User: The target is a glutaredoxin domain-containing protein from Arcella intermedia: MTSPDSFIQETLNAHPVVVFSKSWCGYCTRVKGLFTKIGVTYHDVDLEKVSNGSGIQQTLKKMTGQSTVPSVWIGKKFVGGCDDTHRLHSNGKLKELLQNAQVSSNL

The starting binder is a nanobody: QVQLQESGGGLVQPGGSLRLSCAASGSISSDDFMGWYRQAPGKQREPVAISDDPDFRKYAEPVKGRFTISRDNAQNKVYLQMNSLKPEDTAVYYCWLEQEGEPERSWGQGTQVTVSS

Computed backbone of the complex, before any changes:
């Protein structure tokens, strides 16, 4: 049984772009849509389907101060939620983050 | 805080139609998500439909093709058109609002829909 902290660190180590999400979260769908539109492969962690999703969400809150989904991570760095990710896209900084994490995109 | 008020529920025969309405009071954005959940007696609340203003619509499998969600942003309302109603659709229907950065969704008090002969 993996602790929430270990699960998060293993997930972030294994995937350069990670979205912690919930199935019926509109903002989660919106940020995943952005990544798909710009050709970015991302790893989706559905907190309603994984073991101890609530513990994971509480740990993410402890790590970042954000209690909500989506929780977006690029190159093991916390980006924020949907609005934060779109803001970085609109000002060109998302492209820089993806490049620094060696992530392919259409940007 | 945004307050949500549902209306339009009632008793209808199988195969019939109802249109639910939900009015939001307070500050909402066209980019916020609004939608519908339902709860049948003795069951957990389950999703029905979700929408934002521009283009997004998502429906639960049991209602696809029968229910249509729509929004009127000028009046801060969301609607659920329910066609071809079945007894399984009997539930209290809740309007909900998801605003970015808010840890919890806002919920209405619910409106009863009963589908029975």
């Amino acid at each position: 049984m993996t602790s929430p902290d270990s699960f998060i660190q293993e997930t972030l180590n294994a995937h350069p772009v990670v979205v912690f999400s919930k199935s019926w979260c509109g903002y989660c769908t919106r940020v995943k849509g952005l990544f798909t539109k710009i050709g970015v492969t991302y790893h989706d962690v559905d907190l309603e389907k994984v073991s101890n999703g609530s513990g994971i969400q509480q740990t993410l809150k402890k790590m970042t101060g954000q209690s909500t989904v989506p929780s977006v991570w690029i190159g093991k760095k916390f980006v924020g939620g949907c609005d934060d990710t779109h803001r970085l896209h609109s000002n060109g900084k998302l492209k820089e983050l993806l490049q620094n994490a060696q992530v392919s995109s259409n940007l | 805080q945004v307050q949500l008020q549902e209306s339009g529920g009632g008793l209808v025969q199988p195969g019939g139609s109802l249109r639910l309405s939900c009015a939001a009071s307070g500050s909402i954005s066209s980019d916020d998500f609004m939608g519908w959940y339902r709860q049948a007696p003795g069951k957990q609340r389950e999703p029905v439909a979700i929408s934002d203003d521009p283009d997004f619509r998502k429906y639960a499998e049991p209602v696809k093709g029968r229910f249509t969600i729509s929004r009127d942003n000028a009046q801060n309302k969301v609607y659920l058109q329910m066609n071809s109603l079945k007894p399984e659709d009997t539930a209290v229907y809740y309007c909900w609002l998801e605003q970015e950065g808010e840890p919890e969704r806002s919920w209405g008090q619910g409106t009863q829909v009963t589908v029975s002969s």

How does it sit?

Advisor: All structures and binding outcomes here are computed predictions, not assay results. Numbering is sequential along each chain, not an antibody scheme.

In CDR1, F33 rests against target G26, Y27 and R30. In CDR2, D52 forms a salt bridge with target R30, while I50 and K58 join framework P47 and A60 around target W24. In CDR3, E98 and E100 both meet target Y27.

User: Is the D53G, P54G, Q99R candidate predicted to bind more strongly?

Advisor: D53 and P54 in CDR2 make no steady contact, and Q99 in CDR3 grazes target Y27. Yes, predicted binding is stronger, so this becomes the template, the design that further replacements build on. Contacts at these positions stay the same and don't explain the gain, though glycines may let CDR2 relax.

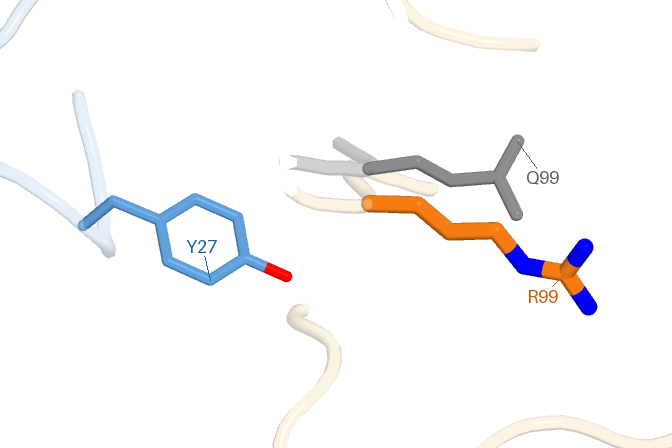
Q99R beside target Y27, with the old side chain gray, the new one orange and the target blue. Each close-up shows one of several predicted models, with close polar atoms joined by dashes; a bond that most other predictions lack is treated as absent in the text.

User: How does binding shift with F33W, K58V and R99M?

Advisor: F33 covers target G26, Y27 and R30, K58 lies against target W24 and hydrogen-bonds to the S23 backbone, and R99 grazes target Y27. Predicted binding shifts sharply downward. No reliable pose emerges, so crowding by tryptophan or loss of the lysine's bond is only conjecture.

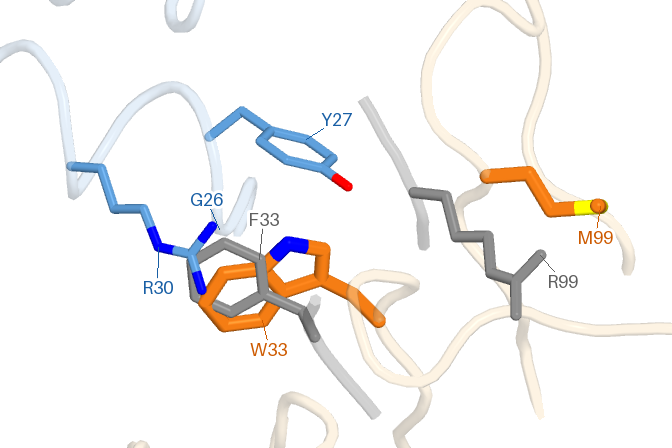
F33W and R99M with target G26, Y27 and R30.

User: I'm considering ordering S29D with R105Y. Better or worse than the template?

Advisor: Binder S29, in CDR1, has no steady contact, while R105 in CDR3 hydrogen-bonds to the target W24 backbone. Predicted binding is about the same, so the template stays. Neither new residue holds a contact, and E98 loses its backbone bond to target Y27, apparently at little net cost.

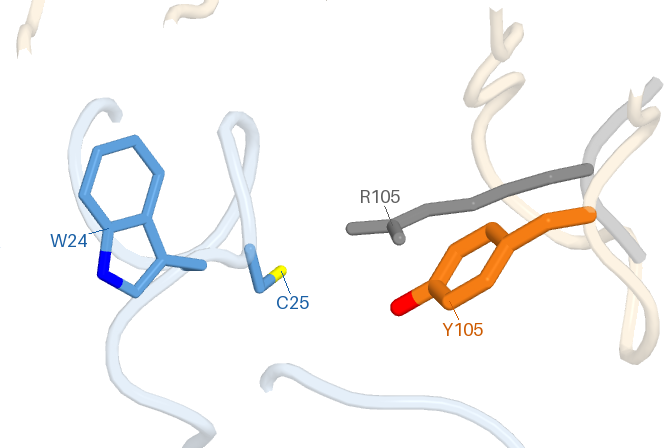
R105Y with target W24 and C25.

User: Is E98Y with P103Q an upgrade or a downgrade?

Advisor: E98 bonds to the target G26 backbone and meets Y27 through packing and a backbone bond; P103 in CDR3 brushes target T68. A large predicted downgrade. Y98 rests on target C25 and Y27 without either bond, a loss that may outweigh Q103's new hydrogen bond to target S67.

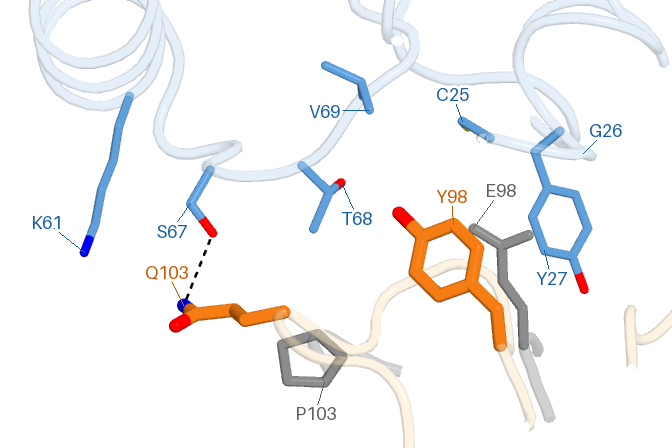
E98Y and P103Q with target C25, G26, Y27, S67 and T68.

User: Do Y59I, E98M and R99W improve recognition?

Advisor: Y59 in CDR2 skims target W24, E98 bonds to target G26 and Y27, and R99 grazes the latter. No, predicted recognition worsens. I59 and W99 remain marginal. M98 lies against target C25 and Y27 and keeps the Y27 bond, but loses the one to G26, which may need a polar partner.

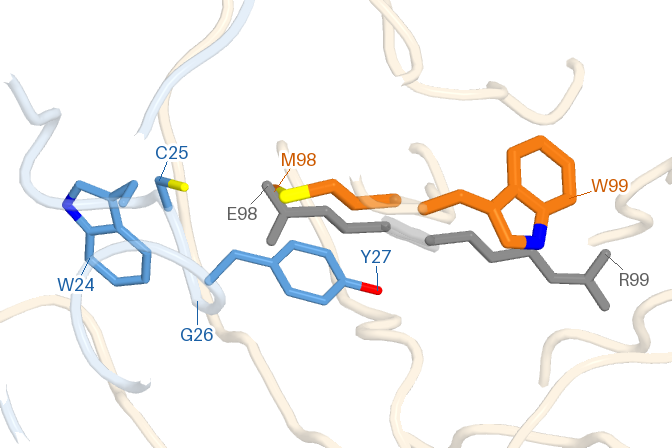
E98M and R99W with target W24 through Y27.

User: Thinking about F33Y, E98W and E100S. Worth it?

Advisor: F33 and E98 both meet target G26 and Y27, while E100 packs against and bonds to target Y27, C82 and D83. Probably not; binding is predicted to fall steeply. No dependable pose results, perhaps because three central contacts change together.

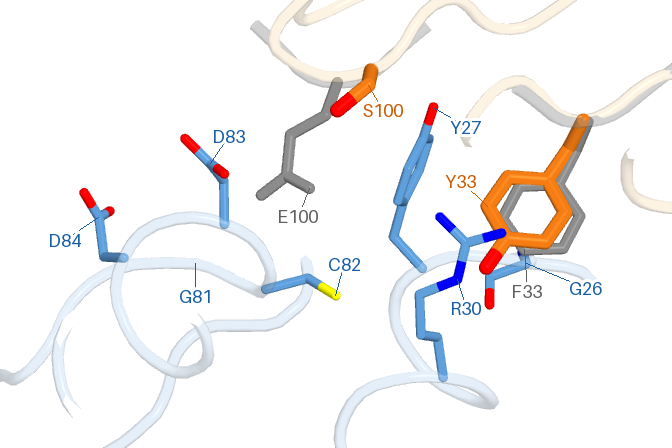
E100S and F33Y overlaid on the template's pose, with target Y27, R30, C82 and D83.

User: Should D31T, D32N and I50D bind more strongly?

Advisor: In CDR1, D31's backbone bonds to target R30 and D32 bonds to target Y27; I50 leans on target W24. Yes, predicted binding is stronger, and this becomes the template. N32 and D50 keep those contacts, and T31's backbone now bonds to both target Y27 and R30. CDR1 may sit better, but no replacement can be credited alone.

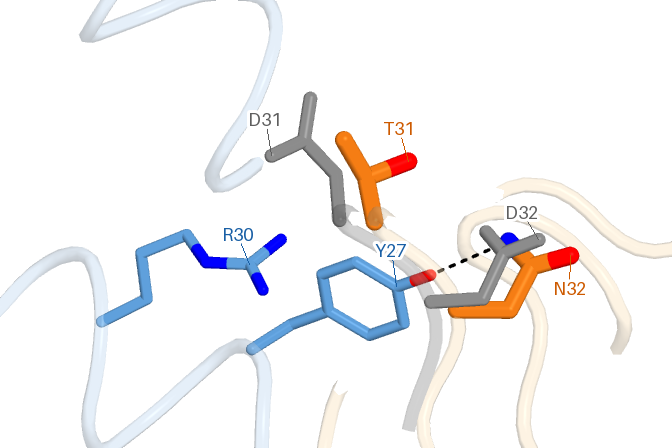
D31T and D32N with target Y27 and R30.

User: Does binding shift with N32Y, P103T and R105M?

Advisor: N32 bonds to target Y27, P103 brushes target S67 and T68, and R105 bonds to the target W24 backbone. It shifts far downward in the prediction. T103 stays peripheral, M105 loses contact, Y32 only grazes target Y27, and T31 loses its bond to target R30. Since removing R105 is tolerated earlier, disturbance of CDR1 seems the likelier cause.

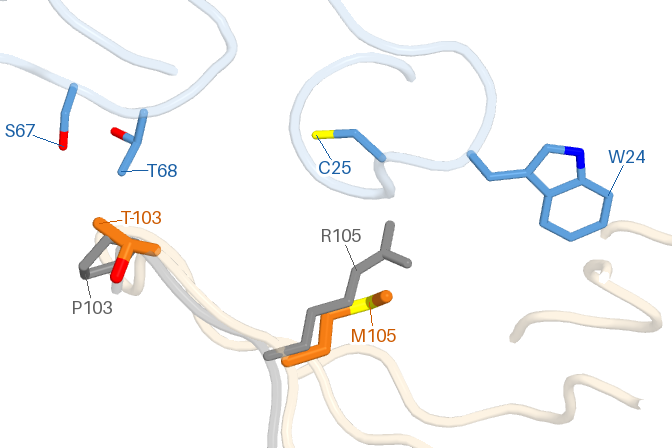
P103T and R105M with target W24, C25, S67 and T68.

User: Would F33L, K58N and E102N bind better or worse?

Advisor: F33 covers target G26, Y27 and R30, K58 holds target S23 and W24, and E102 in CDR3 skims target T68. Much worse, as modelled, with no trustworthy pose. Leucine lacks the flat ring and asparagine lacks lysine's reach; either could matter.

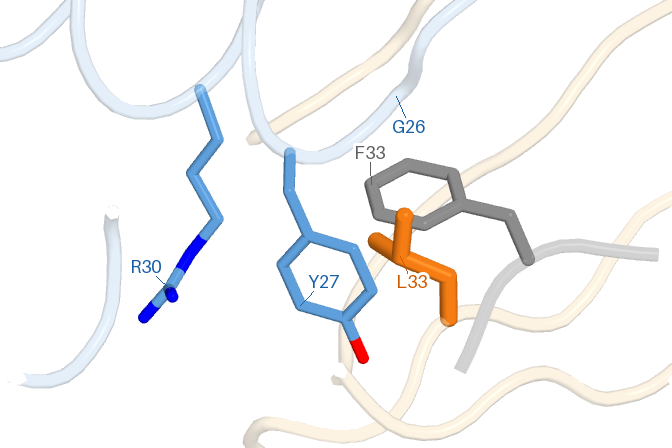
F33L with target G26, Y27 and R30.

User: Upgrade or downgrade for K58F, E98V and G101S?

Advisor: K58 and E98 bond to the target backbone at S23 and G26 respectively, and G101 in CDR3 brushes target T68. A large predicted downgrade. The pose is uncertain, but phenylalanine and valine side chains cannot hydrogen-bond, which plausibly contributes.

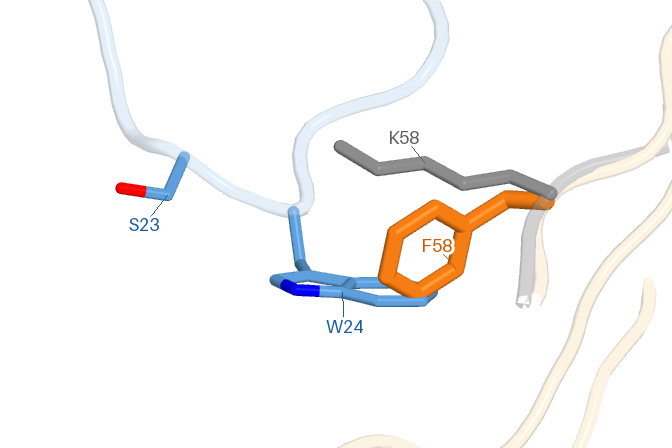
K58F overlaid on the template's pose, with target S23 and W24.

User: Do F33I, K58Q and R99F improve recognition?

Advisor: F33 spans target G26, Y27 and R30, K58 engages target S23 and W24, and R99 grazes target Y27. No, predicted recognition worsens greatly. I33 gains a backbone bond to target Y27 but leaves R30, Q58 keeps only target W24, and F99 stays marginal. Binder F56 picks up target G26 and R30, while T31 and E98 lose their bonds to target Y27 and G26 respectively, suggesting a shifted fit.

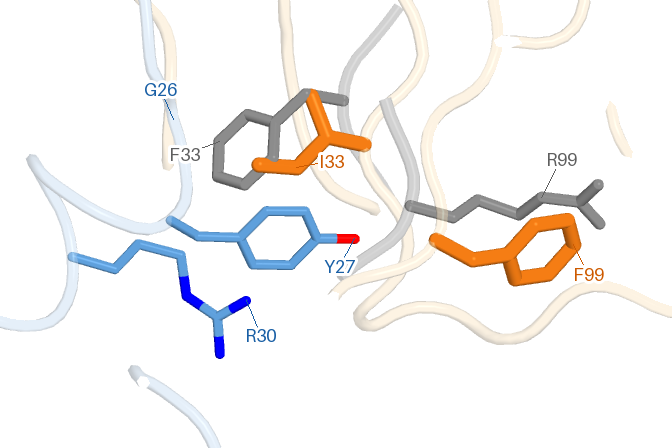
F33I and R99F with target G26, Y27 and R30.

User: Are F33Y, K58R and G101Q worth trying?

Advisor: F33 covers target G26, Y27 and R30, K58 holds target S23 and W24, and G101 skims target T68. Probably not; a steep fall is expected. Y33 bonds to the target G26 backbone but leaves R30, R58 bonds to target T29 instead of S23, and Q101 remains peripheral. T31 and D52 lose their links to target R30, and N32 its bond to target Y27. Even conservative replacements seem able to unsettle their neighbours.

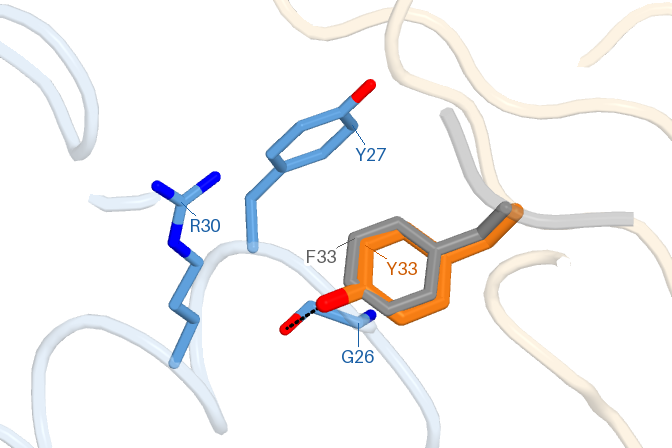
F33Y with target G26, Y27 and R30.

User: Is F33Q with P103Y predicted to bind more strongly?

Advisor: F33 lies across target G26, Y27 and R30, while P103 brushes target S67 and T68. No, predicted binding is far weaker, without a reliable pose. Polar glutamine may substitute poorly for the ring, though its effect isn't isolated.

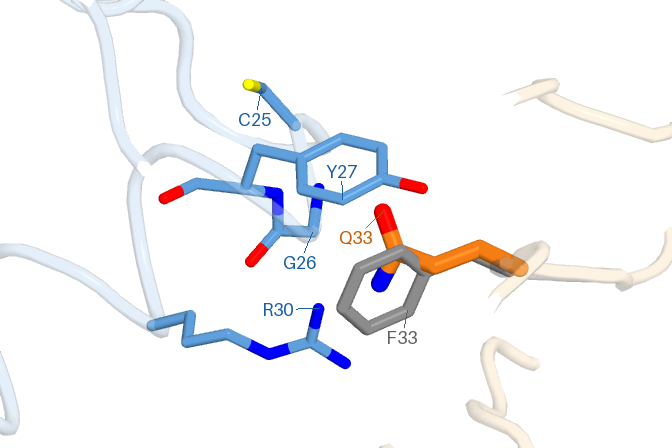
F33Q overlaid on the template's pose, with target G26, Y27 and R30.

User: Which way does binding move with T31I, K58R and Y59V?

Advisor: T31's backbone bonds to target Y27 and R30, K58 holds target S23 and W24, and Y59 skims that tryptophan. Sharply downward, by prediction. No dependable pose explains it, but both candidates carrying R58 fare badly, suggesting that positive charge alone is insufficient there.

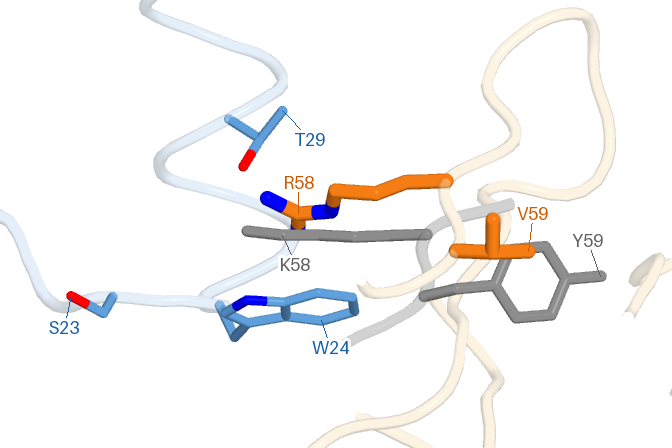
K58R and Y59V with target S23, W24 and T29.

User: If I order S29D and R105Y on the present template, is that better or worse?

Advisor: Binder S29 has no steady contact, and R105 bonds to the target W24 backbone. Better; predicted binding improves, and this becomes the template. Neither D29 nor Y105 steadily touches the target, so contacts don't explain it. The same pair is neutral before D31T, D32N and I50D, so its effect may depend on that background.

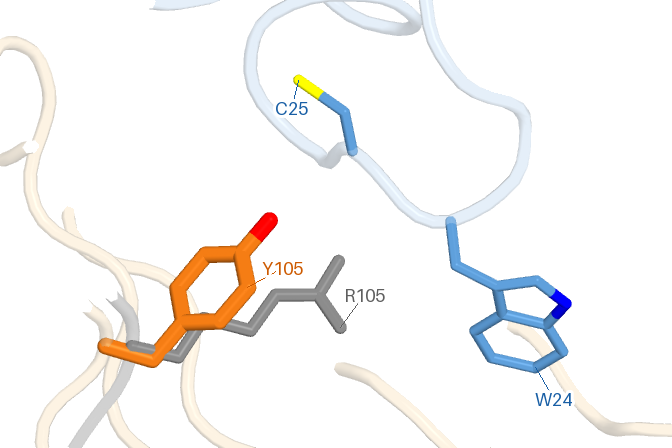
R105Y beside target W24 and C25.

User: Are D50N, E98N and E100I an upgrade?

Advisor: D50 leans on target W24, E98 bonds to target G26 and Y27, and E100 to target Y27, C82 and D83. A large predicted downgrade, with no settled pose. Removing E100's charge near target D83 might seem helpful, but the glutamates' hydrogen bonds may matter more.

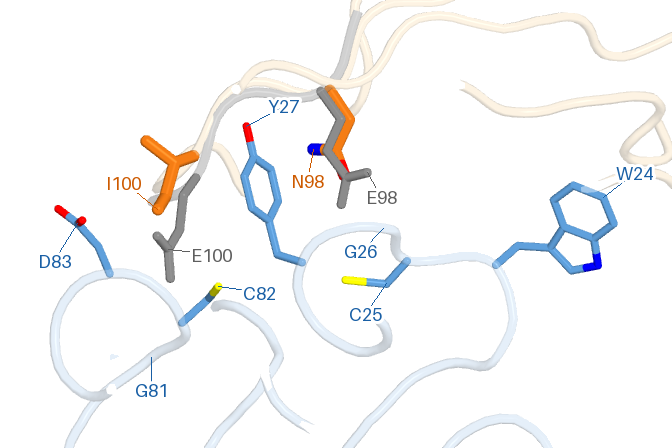
E100I and E98N with target G26, Y27, C82 and D83.

User: Do D52Y, E98Y and G101K confer better recognition?

Advisor: D52 pairs with target R30, E98 bonds to target G26 and Y27, and G101 brushes target T68. No, predicted recognition is far worse, and the pose is unresolved. Tyrosine cannot make the salt bridge, and its bulk may suit neither position.

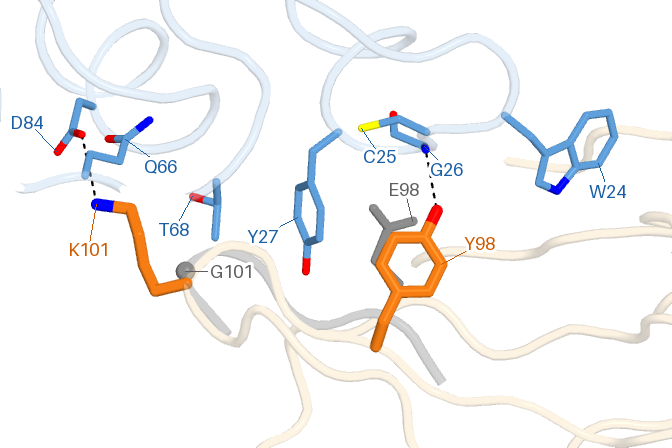
E98Y and G101K with target G26, Y27 and T68.

User: Thinking about N32I with F56Y. Worth it?

Advisor: N32 bonds to target Y27, and F56 in CDR2 rests on target T29. Probably not; binding is predicted to fall. Y56 keeps its contact, whereas I32 only grazes target Y27, making the lost hydrogen bond the likelier cause.

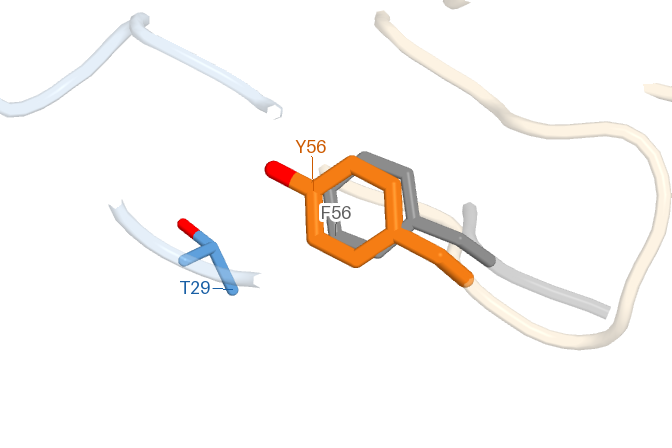
F56Y with target T29.

User: Which design is best overall, and what does this target want?

Advisor: The best carries S29D, D31T, D32N, I50D, D53G, P54G, Q99R and R105Y: QVQLQESGGGLVQPGGSLRLSCAASGSIDSTNFMGWYRQAPGKQREPVADSDGGDFRKYAEPVKGRFTISRDNAQNKVYLQMNSLKPEDTAVYYCWLEREGEPEYSWGQGTQVTVSS

It is predicted to bind far better than the start, with moderate confidence in its interface.

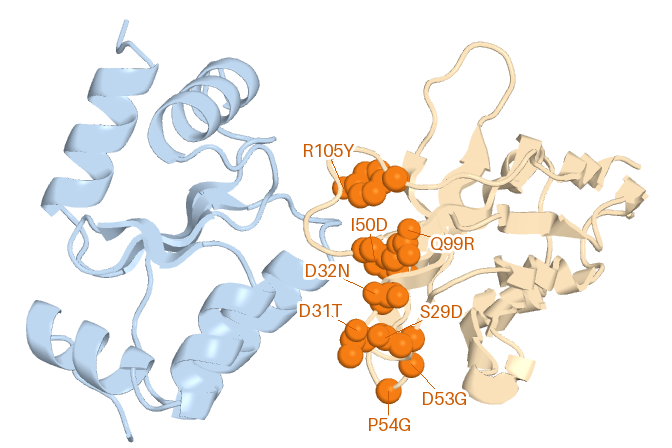
The final complex, target pale blue and binder pale orange, with side chains that differ from the start as orange spheres.

The predictions favor preserving the core: phenylalanine at binder 33 against target G26, Y27 and R30, lysine at 58 along target W24 and reaching the S23 backbone, and glutamates at 98 and 100 bonding to the target backbone at G26, C82 and D83. Around it, they favor a small hydrogen-bonding side chain at 32, backbone bonds from 31, aspartate at 52 facing target R30, and a ring at 56 on target T29.

Predicted gains come from changes outside that core, often at positions with little direct contact. Every candidate replacing binder F33, K58, E98 or E100 fares worse, although replacements always come in groups, so individual blame is inferred. The predictions argue against even similar residues at 33 and 58, and against trading the polar contacts at 32 and 98 for hydrophobic bulk.